An aspartate on a loop of the target, held between the heavy and light chains of an antibody Fv, is the landmark of this site. The target is a RimJ/RimL family protein N-acetyltransferase from Arachidicoccus. Nothing here has been assayed: structures and binding effects alike are model predictions.

Target: MAASIPFILVPFGQGDYADFRLLTQSDRVMEMITGSALSEAESKVHFEKVLQQNSIAPGFGNFKIINEQNQEFIGLAKLVLETADDKEVEIGFMLTESYQGKGIATEATRRLLETAGAQKTLTRVKAILDPQNKASRKILVGAGFVSEFVGEIDGLPGEVMSLLL

Starting Fv: VH: QVQLVQSGAEVKKPGSSVKVSCKASGGTLSRSYVSWVRQAPGQGLEWMGGINFIYGKTNYAQKFQGRVTITADESTSTAYMELSSLRSEDTAVYYCARKFGRLFDSIFWGQGTLVTVSS VL: DIQMTQSPSSLSASVGDRVTITCRASQSVLSILNWYQQKPGKAPKLLIYAASSLQSGVPSRFSGSGSGTDFTLTISSLQPEDFATYYCQQSLSSPYTFGQGTKVEIK

Backbone model:
């Protein structure tokens, strides 16, 4: 039995900025992504990209993770193509602090990998992360990702991991 | 929004040194990487080196190794690039660029500093 | 050092044209490849990071593709403000080298 909270994945929509802001306003959530919380202006600009990515292909883009029992916003999970015929897709996730460490990102990853595996044009799933993000790294290793590079990317600590489909 | 403000244009003689500053305003350089990139008149972009504000680690392009020194003062949010033994071919606009984050924020550039080396 | 070679070095195109610029790395840079736009007298502006990720605020007519050694920047419908020089840069392995640039001129 997964000890996880039951949740659903729902695409981000125009009205979901307040939920997105719960992630981007938190230093703790953003620490391993940007180093610190985003300003309101930065967050709004990035939210527009979140919405744009949902228009590329059905089943791909950025998803709200919603607690099915109480409808609380848990976080963001992504399975992003930049064009409909890309051969690689990027996976990622960000959870609010209170929902971390509960197996939610592990199960969300499993579901998104099923979607990626069903897409015949895709050959790889990739993730780019801070190698000190041990929680995310453990989830990806457990899902079968292998490290392609660890070092400095753009002069900052970075790791590229991938999974062949 | 973070802006990078560079020191003003300089005219230098061959054999001398120049030190260009790059100061963040509206934010900090903490956990950033600051690159230095130059562009000679009519030429492309040339990466010179950079400094990581996490560890203070520097990287230099081999062409400039021994002539360039990149330093940082985190308390004033300022990076510096010093180029010594100047030659006429060092005449260029010198840019700093700041990289921050992986998913959202990316690269901001300073306005550029013209350094002219002439006798 | 990883050498970055752009093609073509310059091109002329009309408003509305589809423009393609290529960048080849001398060894794999995975997907860690940036595209910049530079207008005369201005600092470069990031368009694409991680080979295909569109920077926030950049028009959707710009797109990037590729991985490994071969990369492409595409402008789907060229606009008058797209007159500029475009550079690729790998940022996987220091020194973080640039391509030599591609000048796009509007007919």
């Amino acid at each position: 039995m997964a000890a996880s909270i039951p949740f659903i994945l729902v695409p981000f929509g125009q009205g979901d900025y307040a939920d997105f802001r719960l992630l981007t306003q938190s230093d703790r959530v953003m620490e391993m992504i940007t180093g610190s919380a985003l300003s309101e202006a930065e967050s709004k600009v990035h939210f527009e990209k979140v919405l744009q990515q949902n228009s590329i292909a059905p089943g791909f883009g950025n998803f709200k993770i919603i607690n099915e029992q109480n409808q609380e916003f848990i976080g963001l999970a992504k399975l992003v193509l930049e064009t409909a015929d890309d051969k690689e897709v990027e996976i990622g996730f960000m959870l609010t602090e209170s929902y971390q460490g509960k197996g939610i990102a592990t199960e969300a990853t499993r579901r998104l990998l099923e979607t990626a595996g069903a897409q015949k044009t895709l050959t790889r799933v990739k993730a780019i992360l801070d190698p000190q993000n041990k929680a995310s790294r453990k989830i990806l290793v457990g899902a079968g990702f292998v490290s392609e590079f660890v070092g400095e990317i753009d002069g900052l600590p970075g790791e590229v991991m991938s999974l062949l489909l | 929004q973070v802006q990078l403000v560079q020191s003003g244009a300089e005219v230098k003689k061959p054999g001398s040194s120049v030190k260009v500053s790059c100061k963040a305003s509206g934010g900090t350089l903490s956990r950033s990487y600051v690159s230095w990139v130059r562009q000679a008149p009519g030429q492309g972009l040339e990466w010179m080196g950079g400094i990581n504000f996490i560890y203070g680690k520097t990287n230099y392009a081999q062409k400039f190794q021994g002539r360039v020194t990149i330093t940082a003062d985190e308390s004033t949010s300022t990076a510096y690039m010093e180029l010594s033994s100047l030659r006429s071919e060092d005449t260029a606009v010198y840019y700093c660029a700041r990289k921050f984050g992986r998913l959202f924020d990316s690269i901001f550039w300073g306005q550029g500093t013209l350094v002219t080396v002439s006798s | 050092d990883i050498q970055m070679t752009q093609s073509p070095s310059s091109l002329s195109a009309s408003v509305g044209d589809r423009v393609t610029i290529t960048c080849r790395a001398s060894q794999s840079v995975l997907s860690i490849l940036n595209w910049y736009q530079q207008k005369p007298g201005k600092a470069p502006k990031l368009l694409i990071y991680a080979a295909s990720s569109l920077q926030s605020g950049v028009p959707s007519r710009f797109s990037g593709s590729g991985s490994g050694t071969d990369f492409t920047l595409t402008i789907s419908s060229l606009q008058p403000e797209d007159f500029a020089t475009y550079y690729c840069q790998q940022s996987l392995s220091s020194p973080y080298t640039f391509g030599q640039g591609t000048k796009v001129e509007i007919k």

Numbering is sequential along each chain. The aspartate is target D154, which forms a salt bridge with heavy-chain K99 and hydrogen bonds with light-chain N34 and S91. Nearby, heavy-chain CDR-H3 reaches target I33, H46 and M94. Each step modifies the incumbent, the best design so far, and is judged against it.

The first step is heavy-chain S30G, at a CDR-H1 serine with no steady target contact. Its predicted effect on binding is neutral, and the incumbent stays. The glycine only grazes target T34, so the serine side chain seems to contribute little.

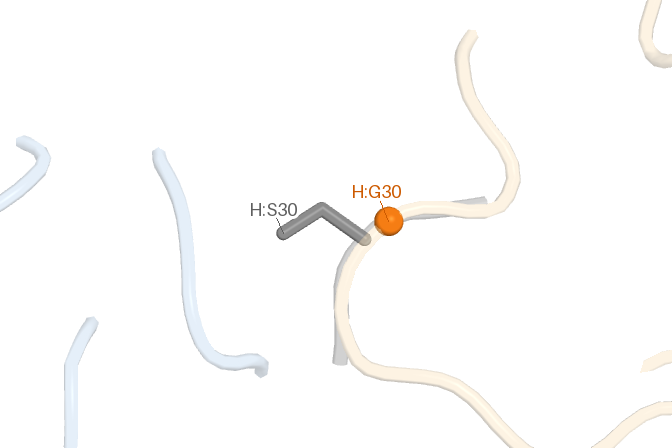
Heavy-chain S30G, with the old binder overlaid on the new pose and no target residue near enough to draw; close-ups show old side chains in gray, new ones in orange and target residues in blue. Dashes in these pictures mark polar contacts in a single prediction; only those that persist from model to model count as bonds in the text.

Heavy-chain L103F+D105P alters CDR-H3, where the leucine rests against target I33 and the aspartate brushes target H46. The predicted outcome is a gain in binding, and both swaps are carried forward. The phenylalanine keeps target I33 and adds L76, K78, G92, F93 and M94, while the proline still only brushes H46. Light-chain N34 loses its hydrogen bond to target D154. The larger ring probably fills space against the target's strands, though the proline may also help by stiffening the loop.

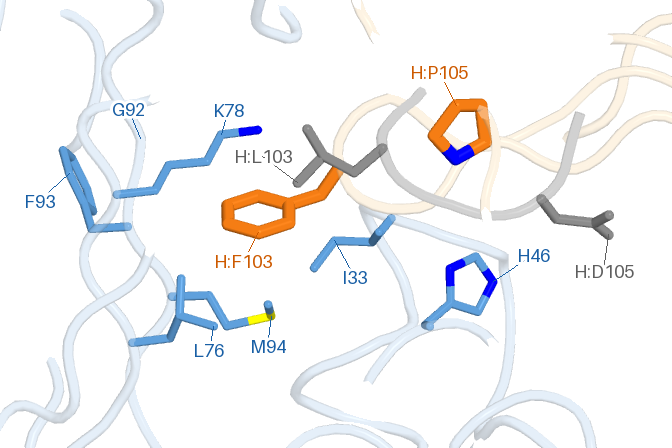
Heavy-chain L103F+D105P with target I33, H46, L76, K78, G92, F93 and M94.

Next, heavy-chain F103D+F104Y comes with light-chain S53R. Heavy-chain F103 holds the patch just described, heavy-chain F104 lies against target F20, M30, H46 and M94, and the CDR-L2 serine skims target K49, E82 and E90. Scored against the target, the variant shows a loss in predicted affinity and is dropped. The aspartate retains only target I33 and sits near the like charge of E90, and the tyrosine shifts to target I33, T34 and H46. The arginine bridges to target E82 and E90, which apparently cannot make up for the lost hydrophobic packing.

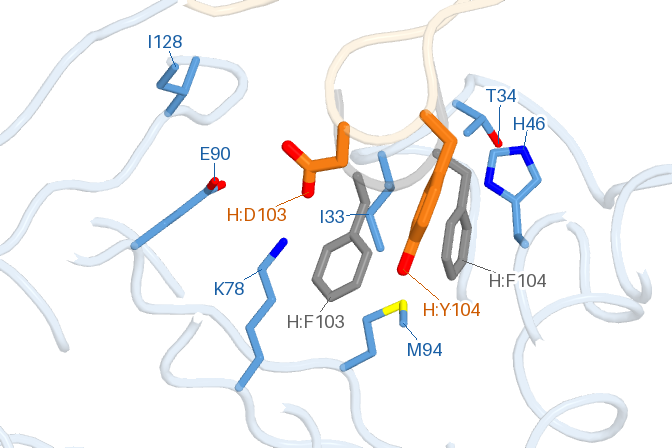
Heavy-chain F103D+F104Y with target I33, T34, H46, K78, E90, M94 and I128.

The binder is then changed by heavy-chain I107F, at a CDR-H3 position without steady target contact. What follows for modelled binding is enhancement, and the variant becomes the incumbent. The phenylalanine has no steady contact either. Light-chain N34 regains its hydrogen bond to target D154, while heavy-chain R31 loses a salt bridge to target D130 and heavy-chain G101 a backbone bond to target I33. The benefit may be indirect, through the shape of the loop, but the contacts do not settle it.

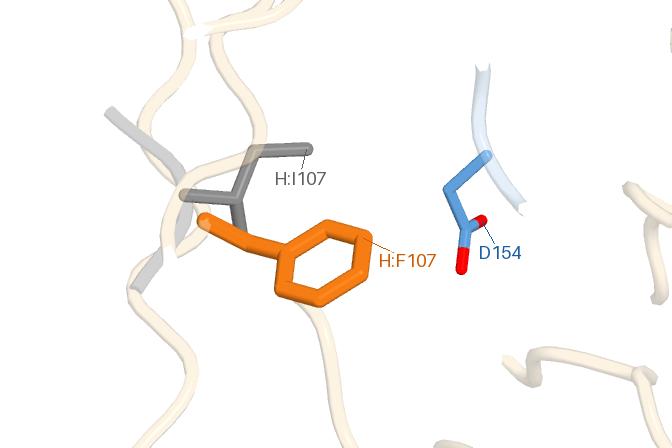
Heavy-chain I107F with target D154.

Heavy-chain S32V replaces a CDR-H1 serine that lightly touches target L156. Once it is in the sequence, expected affinity is about unchanged, so the incumbent stands. The valine gets no better grip on target L156, and gains and losses elsewhere appear to cancel.

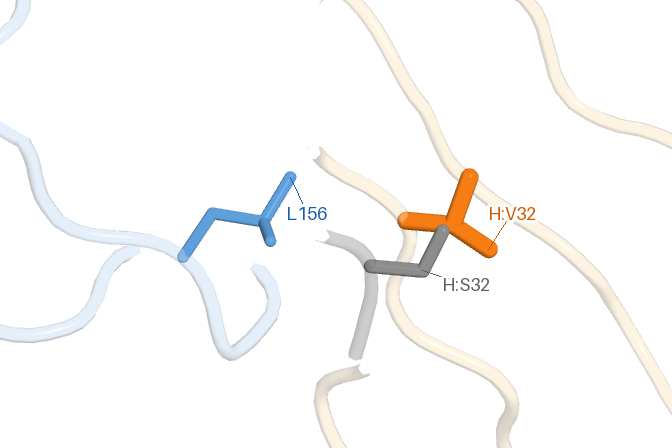
Heavy-chain S32V with target L156.

Heavy-chain N59S is paired with light-chain S31L. The asparagine in CDR-H2 grazes target E152, and the serine in CDR-L1 grazes target K126. The computed effect on binding is neutral, and neither swap is kept. The new serine has no steady contact, while the leucine settles against target K126, I128 and V160. Either that extra packing is worth little or the loss of the asparagine offsets it.

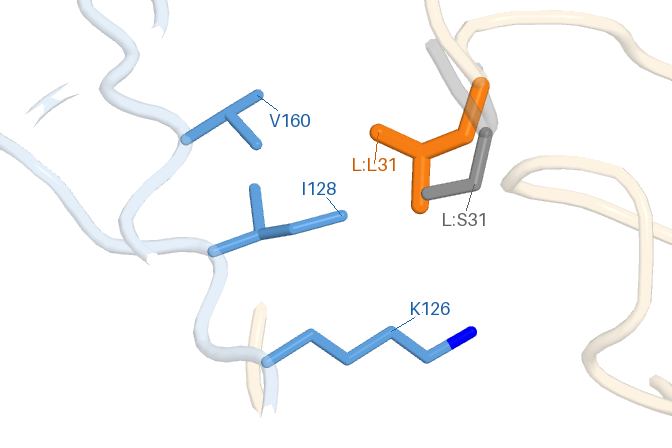
Light-chain S31L with target K126, I128 and V160.

Another step joins heavy-chain Y33F+G101N to light-chain S56K. The tyrosine covers target D154, G155 and L156, the glycine skims target I33 and T34, and the serine meets target V45, H46 and K49, with a hydrogen bond to H46. The outcome is a predicted loss of binding, and the incumbent remains. The phenylalanine keeps the tyrosine's partners, and the asparagine presses on target I33 and T34. The lysine trades the serine's contacts for a salt bridge to target E48. Heavy-chain R102 and light-chain N34 also lose hydrogen bonds to target L156 and D154, respectively. The cost could lie in that trade or in crowding where the glycine was.

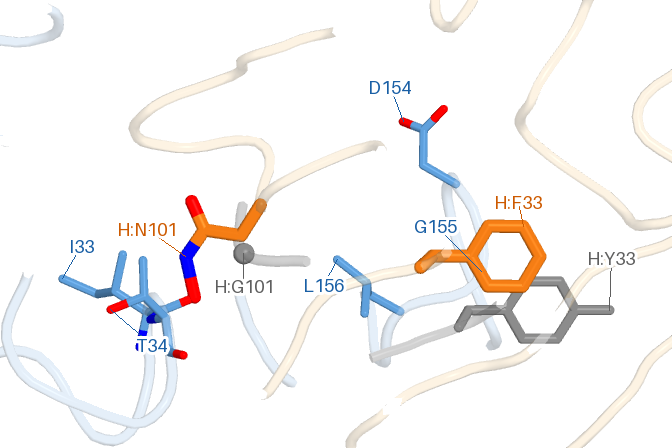
Heavy-chain Y33F+G101N with target I33, T34, D154, G155 and L156.

Heavy-chain P105R and light-chain S91R come next. The proline brushes target H46, and the CDR-L3 serine bonds to target D154 through both backbone and side chain. The variant shows a large loss in computed affinity and is discarded. The heavy-chain arginine still only brushes target H46. The light-chain arginine forms a salt bridge with target D154, but light-chain N34 loses its bond there and light-chain L30 leaves target F149. Arginine may be too bulky for this niche despite its complementary charge, or the loop may miss its proline.

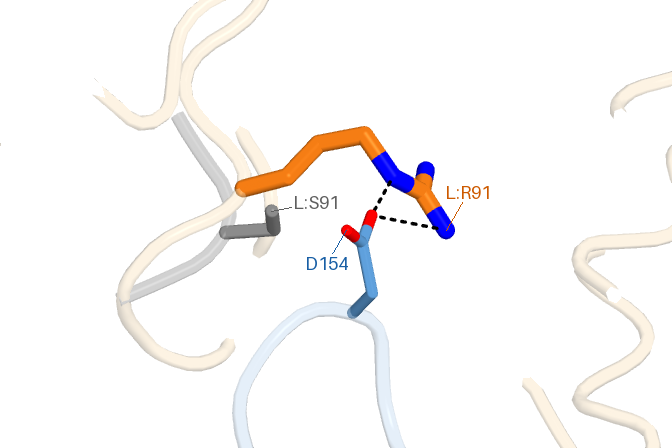
Light-chain S91R with target D154.

Heavy-chain R102S+F104Y+F107I changes CDR-H3 alone. The arginine lies against target L129 and I153 and bonds to the backbone of I33, I153, L156 and P157. Heavy-chain F104 sits against target F20, M30, H46 and M94, and heavy-chain F107 has no steady contact. What follows for predicted binding is severe impairment, so the incumbent is retained. The model cannot place this variant reliably, leaving no contacts to interpret. Serine is plausibly too short to stand in for the arginine, but the step also undoes an earlier gain and repeats the tyrosine from an earlier loss.

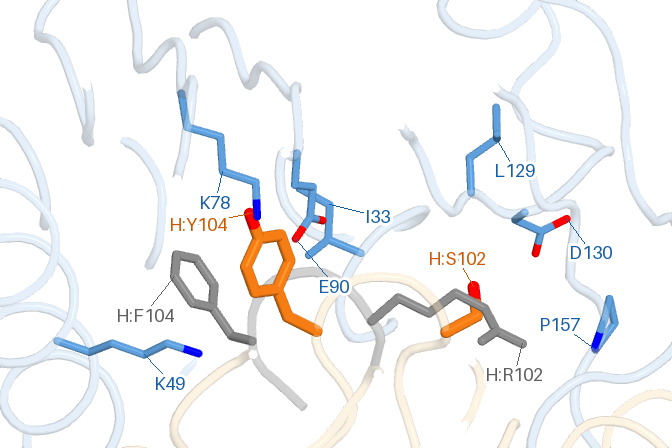
Heavy-chain R102S+F104Y overlaid on the earlier design's pose, with target I33, K49, K78, E90, L129, D130 and P157.

Heavy-chain K99P+S106R replaces the lysine that bridges to target D154 and a CDR-H3 serine with no steady contact. With both in place, expected affinity is about the same, and neither is adopted. The proline just reaches target D154, and the arginine finds no steady partner. The binder takes a different pose, so the tie does not show that the salt bridge is dispensable in the original one.

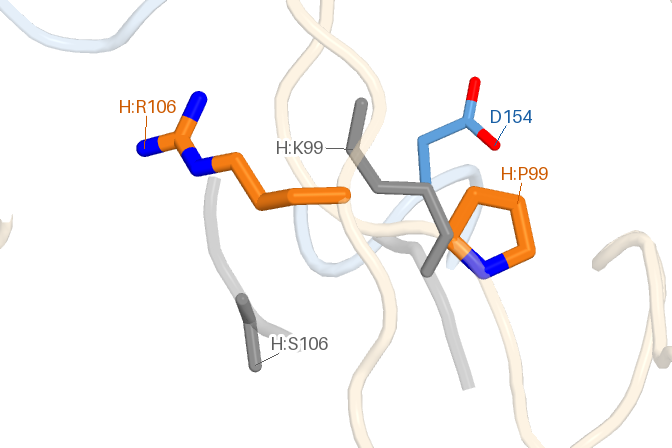
Heavy-chain K99P+S106R with target D154, the old binder overlaid on the new pose.

Heavy-chain R102H is combined with light-chain L30R. The arginine makes the backbone bonds described above, and the CDR-L1 leucine rests on target F149 and V160. The predicted effect on binding is favorable, and both swaps enter the incumbent. The histidine fits against target I128, I153 and G158 and keeps the bond to the P157 backbone. The new arginine stays on target F149 and bonds to the E148 backbone. Heavy-chain F107 now touches target D154, and heavy-chain R31 regains its bridge to target D130. Both new side chains combine packing with hydrogen bonding, which may suit these strands, but their contributions cannot be separated.

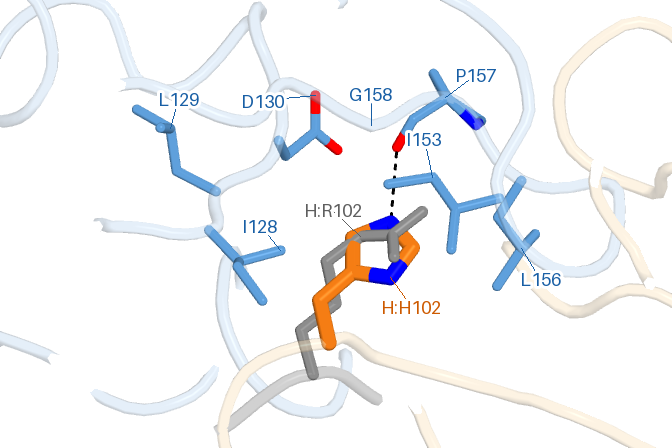
Heavy-chain R102H with target I128, L129, D130, I153, L156, P157 and G158.

Heavy-chain R31H then accompanies light-chain L54I+S56G. The arginine bridges to target D130; in CDR-L2, the leucine's backbone bonds to target K49 and the serine meets target V45, H46 and K49. The computed outcome is no real change in binding, and the incumbent holds. The histidine lies against target G35, the isoleucine's backbone bonds to target K49 and E82, and the glycine makes only glancing contacts. New interactions, including a salt bridge from heavy-chain R98 to target E42, may balance those lost.

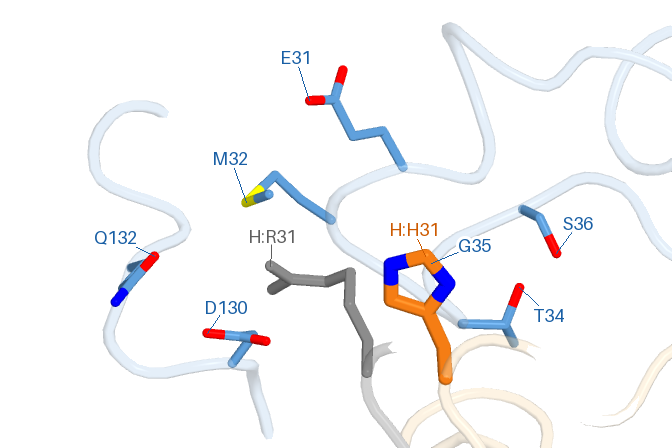
Heavy-chain R31H with target E31, M32, T34, G35, S36, D130 and Q132.

Heavy-chain T28S trims a CDR-H1 threonine that has no steady target contact. The variant shows essentially no change in predicted affinity and is set aside. The serine also stays clear of the target, which probably explains the tie.

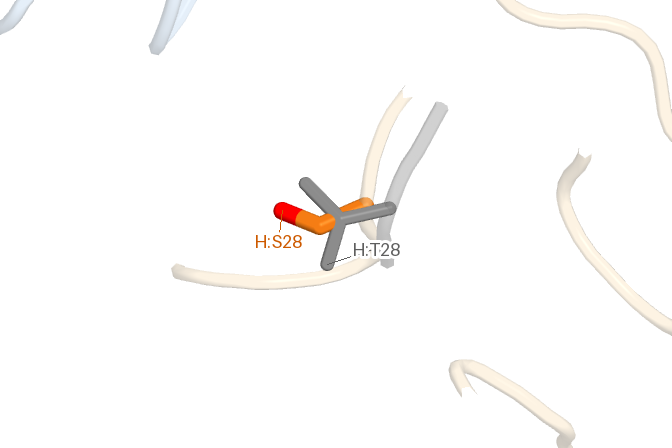
Heavy-chain T28S, with no target residue near enough to draw.

The binder next takes heavy-chain F104L and light-chain I32R+S91A. The phenylalanine contacts target F20, I33, H46 and M94, the CDR-L1 isoleucine contacts target F149 and I153, and the serine bonds to target D154. Modelled binding is strongly impaired, and the variant is dropped. The leucine reaches only target H46 and M94, and the arginine only target I153. The alanine keeps the backbone bond to target D154 but has no hydroxyl to offer it. Each swap removes an interaction, so the damage may be shared.

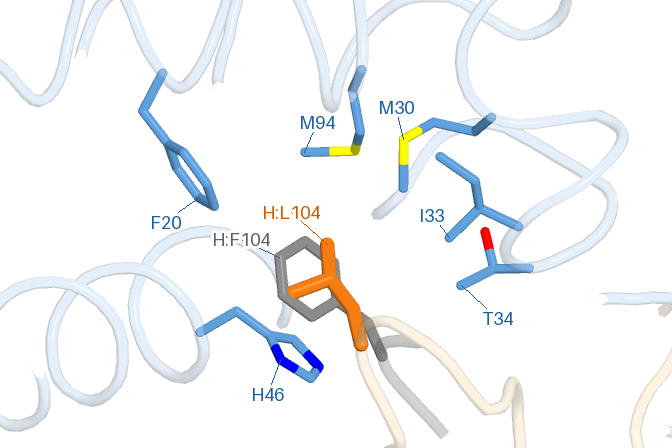
Heavy-chain F104L with target F20, M30, I33, T34, H46 and M94.

Light-chain Y96F removes the hydroxyl from a CDR-L3 tyrosine that bonds to target E152 and lies against G155. Expected affinity is roughly unchanged, and the tyrosine stays. The phenylalanine rests on target D154 and G155, suggesting that the hydrogen bond adds little to what the ring provides.

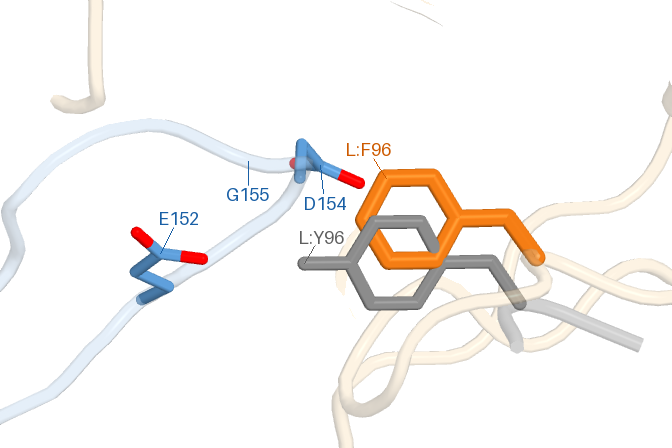
Light-chain Y96F with target E152, D154 and G155.

Heavy-chain S32F returns to the serine that grazes target L156. Its predicted effect on binding is neutral, leaving the incumbent in place. Even phenylalanine only skims target L156, as valine did, so this position seems poorly placed to add packing.

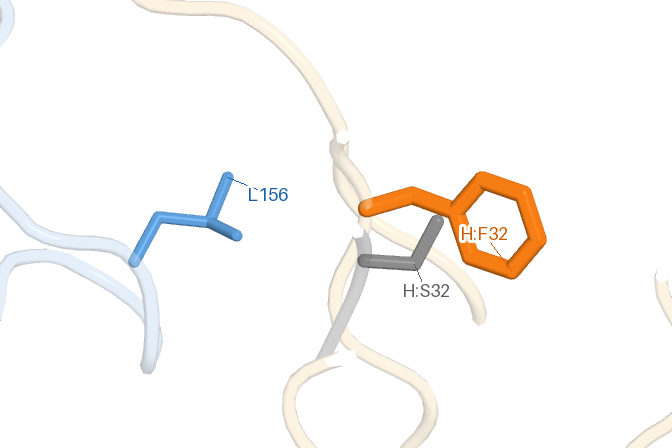
Heavy-chain S32F with target L156.

Heavy-chain S30G+F100L is joined by light-chain L92M. The serine has no steady contact, the CDR-H3 phenylalanine lies on target T34 and G35, and the CDR-L3 leucine lies on target F149. The outcome is a predicted gain in binding, and all three swaps are kept. The glycine grazes target T34, the new leucine retains T34, and the methionine retains target F149. Elsewhere, heavy-chain V2 meets target A41 and the backbone of heavy-chain G26 bonds to target S39, while heavy-chain F103 and F104 lose target I33. The heavy chain may be settling closer to the target's S39 region. Heavy-chain S30G was neutral alone in the starting design, so the gain probably involves the other swaps.

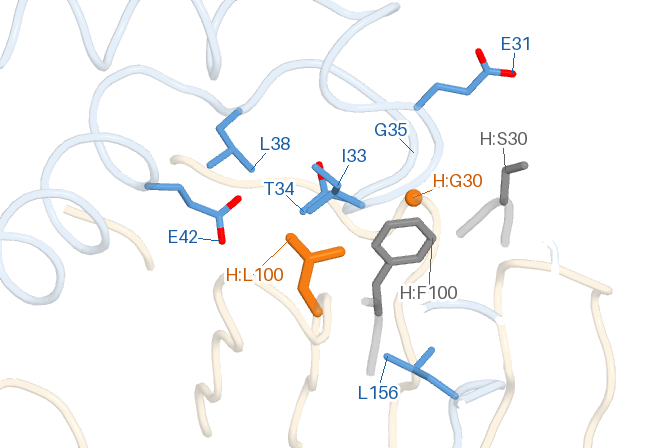
Heavy-chain S30G+F100L with target E31, I33, T34, G35, L38, E42 and L156.

This incumbent is the best design overall, with far better predicted binding than the start and a confidently modelled interface. It carries heavy-chain S30G+F100L+R102H+L103F+D105P+I107F and light-chain L30R+L92M.

Final Fv: VH: QVQLVQSGAEVKKPGSSVKVSCKASGGTLGRSYVSWVRQAPGQGLEWMGGINFIYGKTNYAQKFQGRVTITADESTSTAYMELSSLRSEDTAVYYCARKLGHFFPSFFWGQGTLVTVSS VL: DIQMTQSPSSLSASVGDRVTITCRASQSVRSILNWYQQKPGKAPKLLIYAASSLQSGVPSRFSGSGSGTDFTLTISSLQPEDFATYYCQQSMSSPYTFGQGTKVEIK

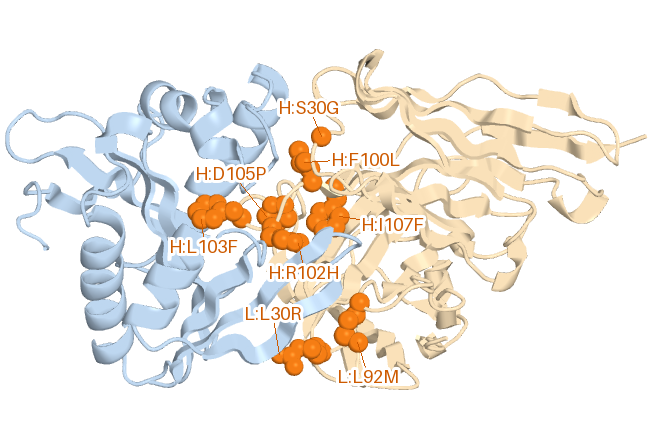
The whole final complex, with the target in pale blue, the binder in pale orange and side chains that differ from the start as orange spheres.

Against this target, the predictions favor phenylalanines at heavy-chain 103 and 104, the first against target L76, K78 and G92 to M94, the second against target F20, H46, V50 and M94. Heavy-chain 102 suits a side chain that can both pack and bond to the backbone at target P157, with histidine in the best design. Phenylalanine is also preferred at heavy-chain 107, the only swap to improve predicted binding by itself.

Around target D154, the favored arrangement has the compact polar side chains of light-chain S91 and N34, with heavy-chain K99 supplying the opposite charge. Target F149 and I153 call for nonpolar surface, provided by light-chain I32 and M92, while light-chain R30 pairs with target E148.

The predictions argue against shrinking or adding polarity to the aromatic pair, cutting heavy-chain 102 to serine, or replacing light-chain S91, although each warning comes from combined swaps. New salt bridges do not rescue variants that give up close packing or hydrogen bonds, and lone swaps at heavy-chain 28, 30 and 32 offer little.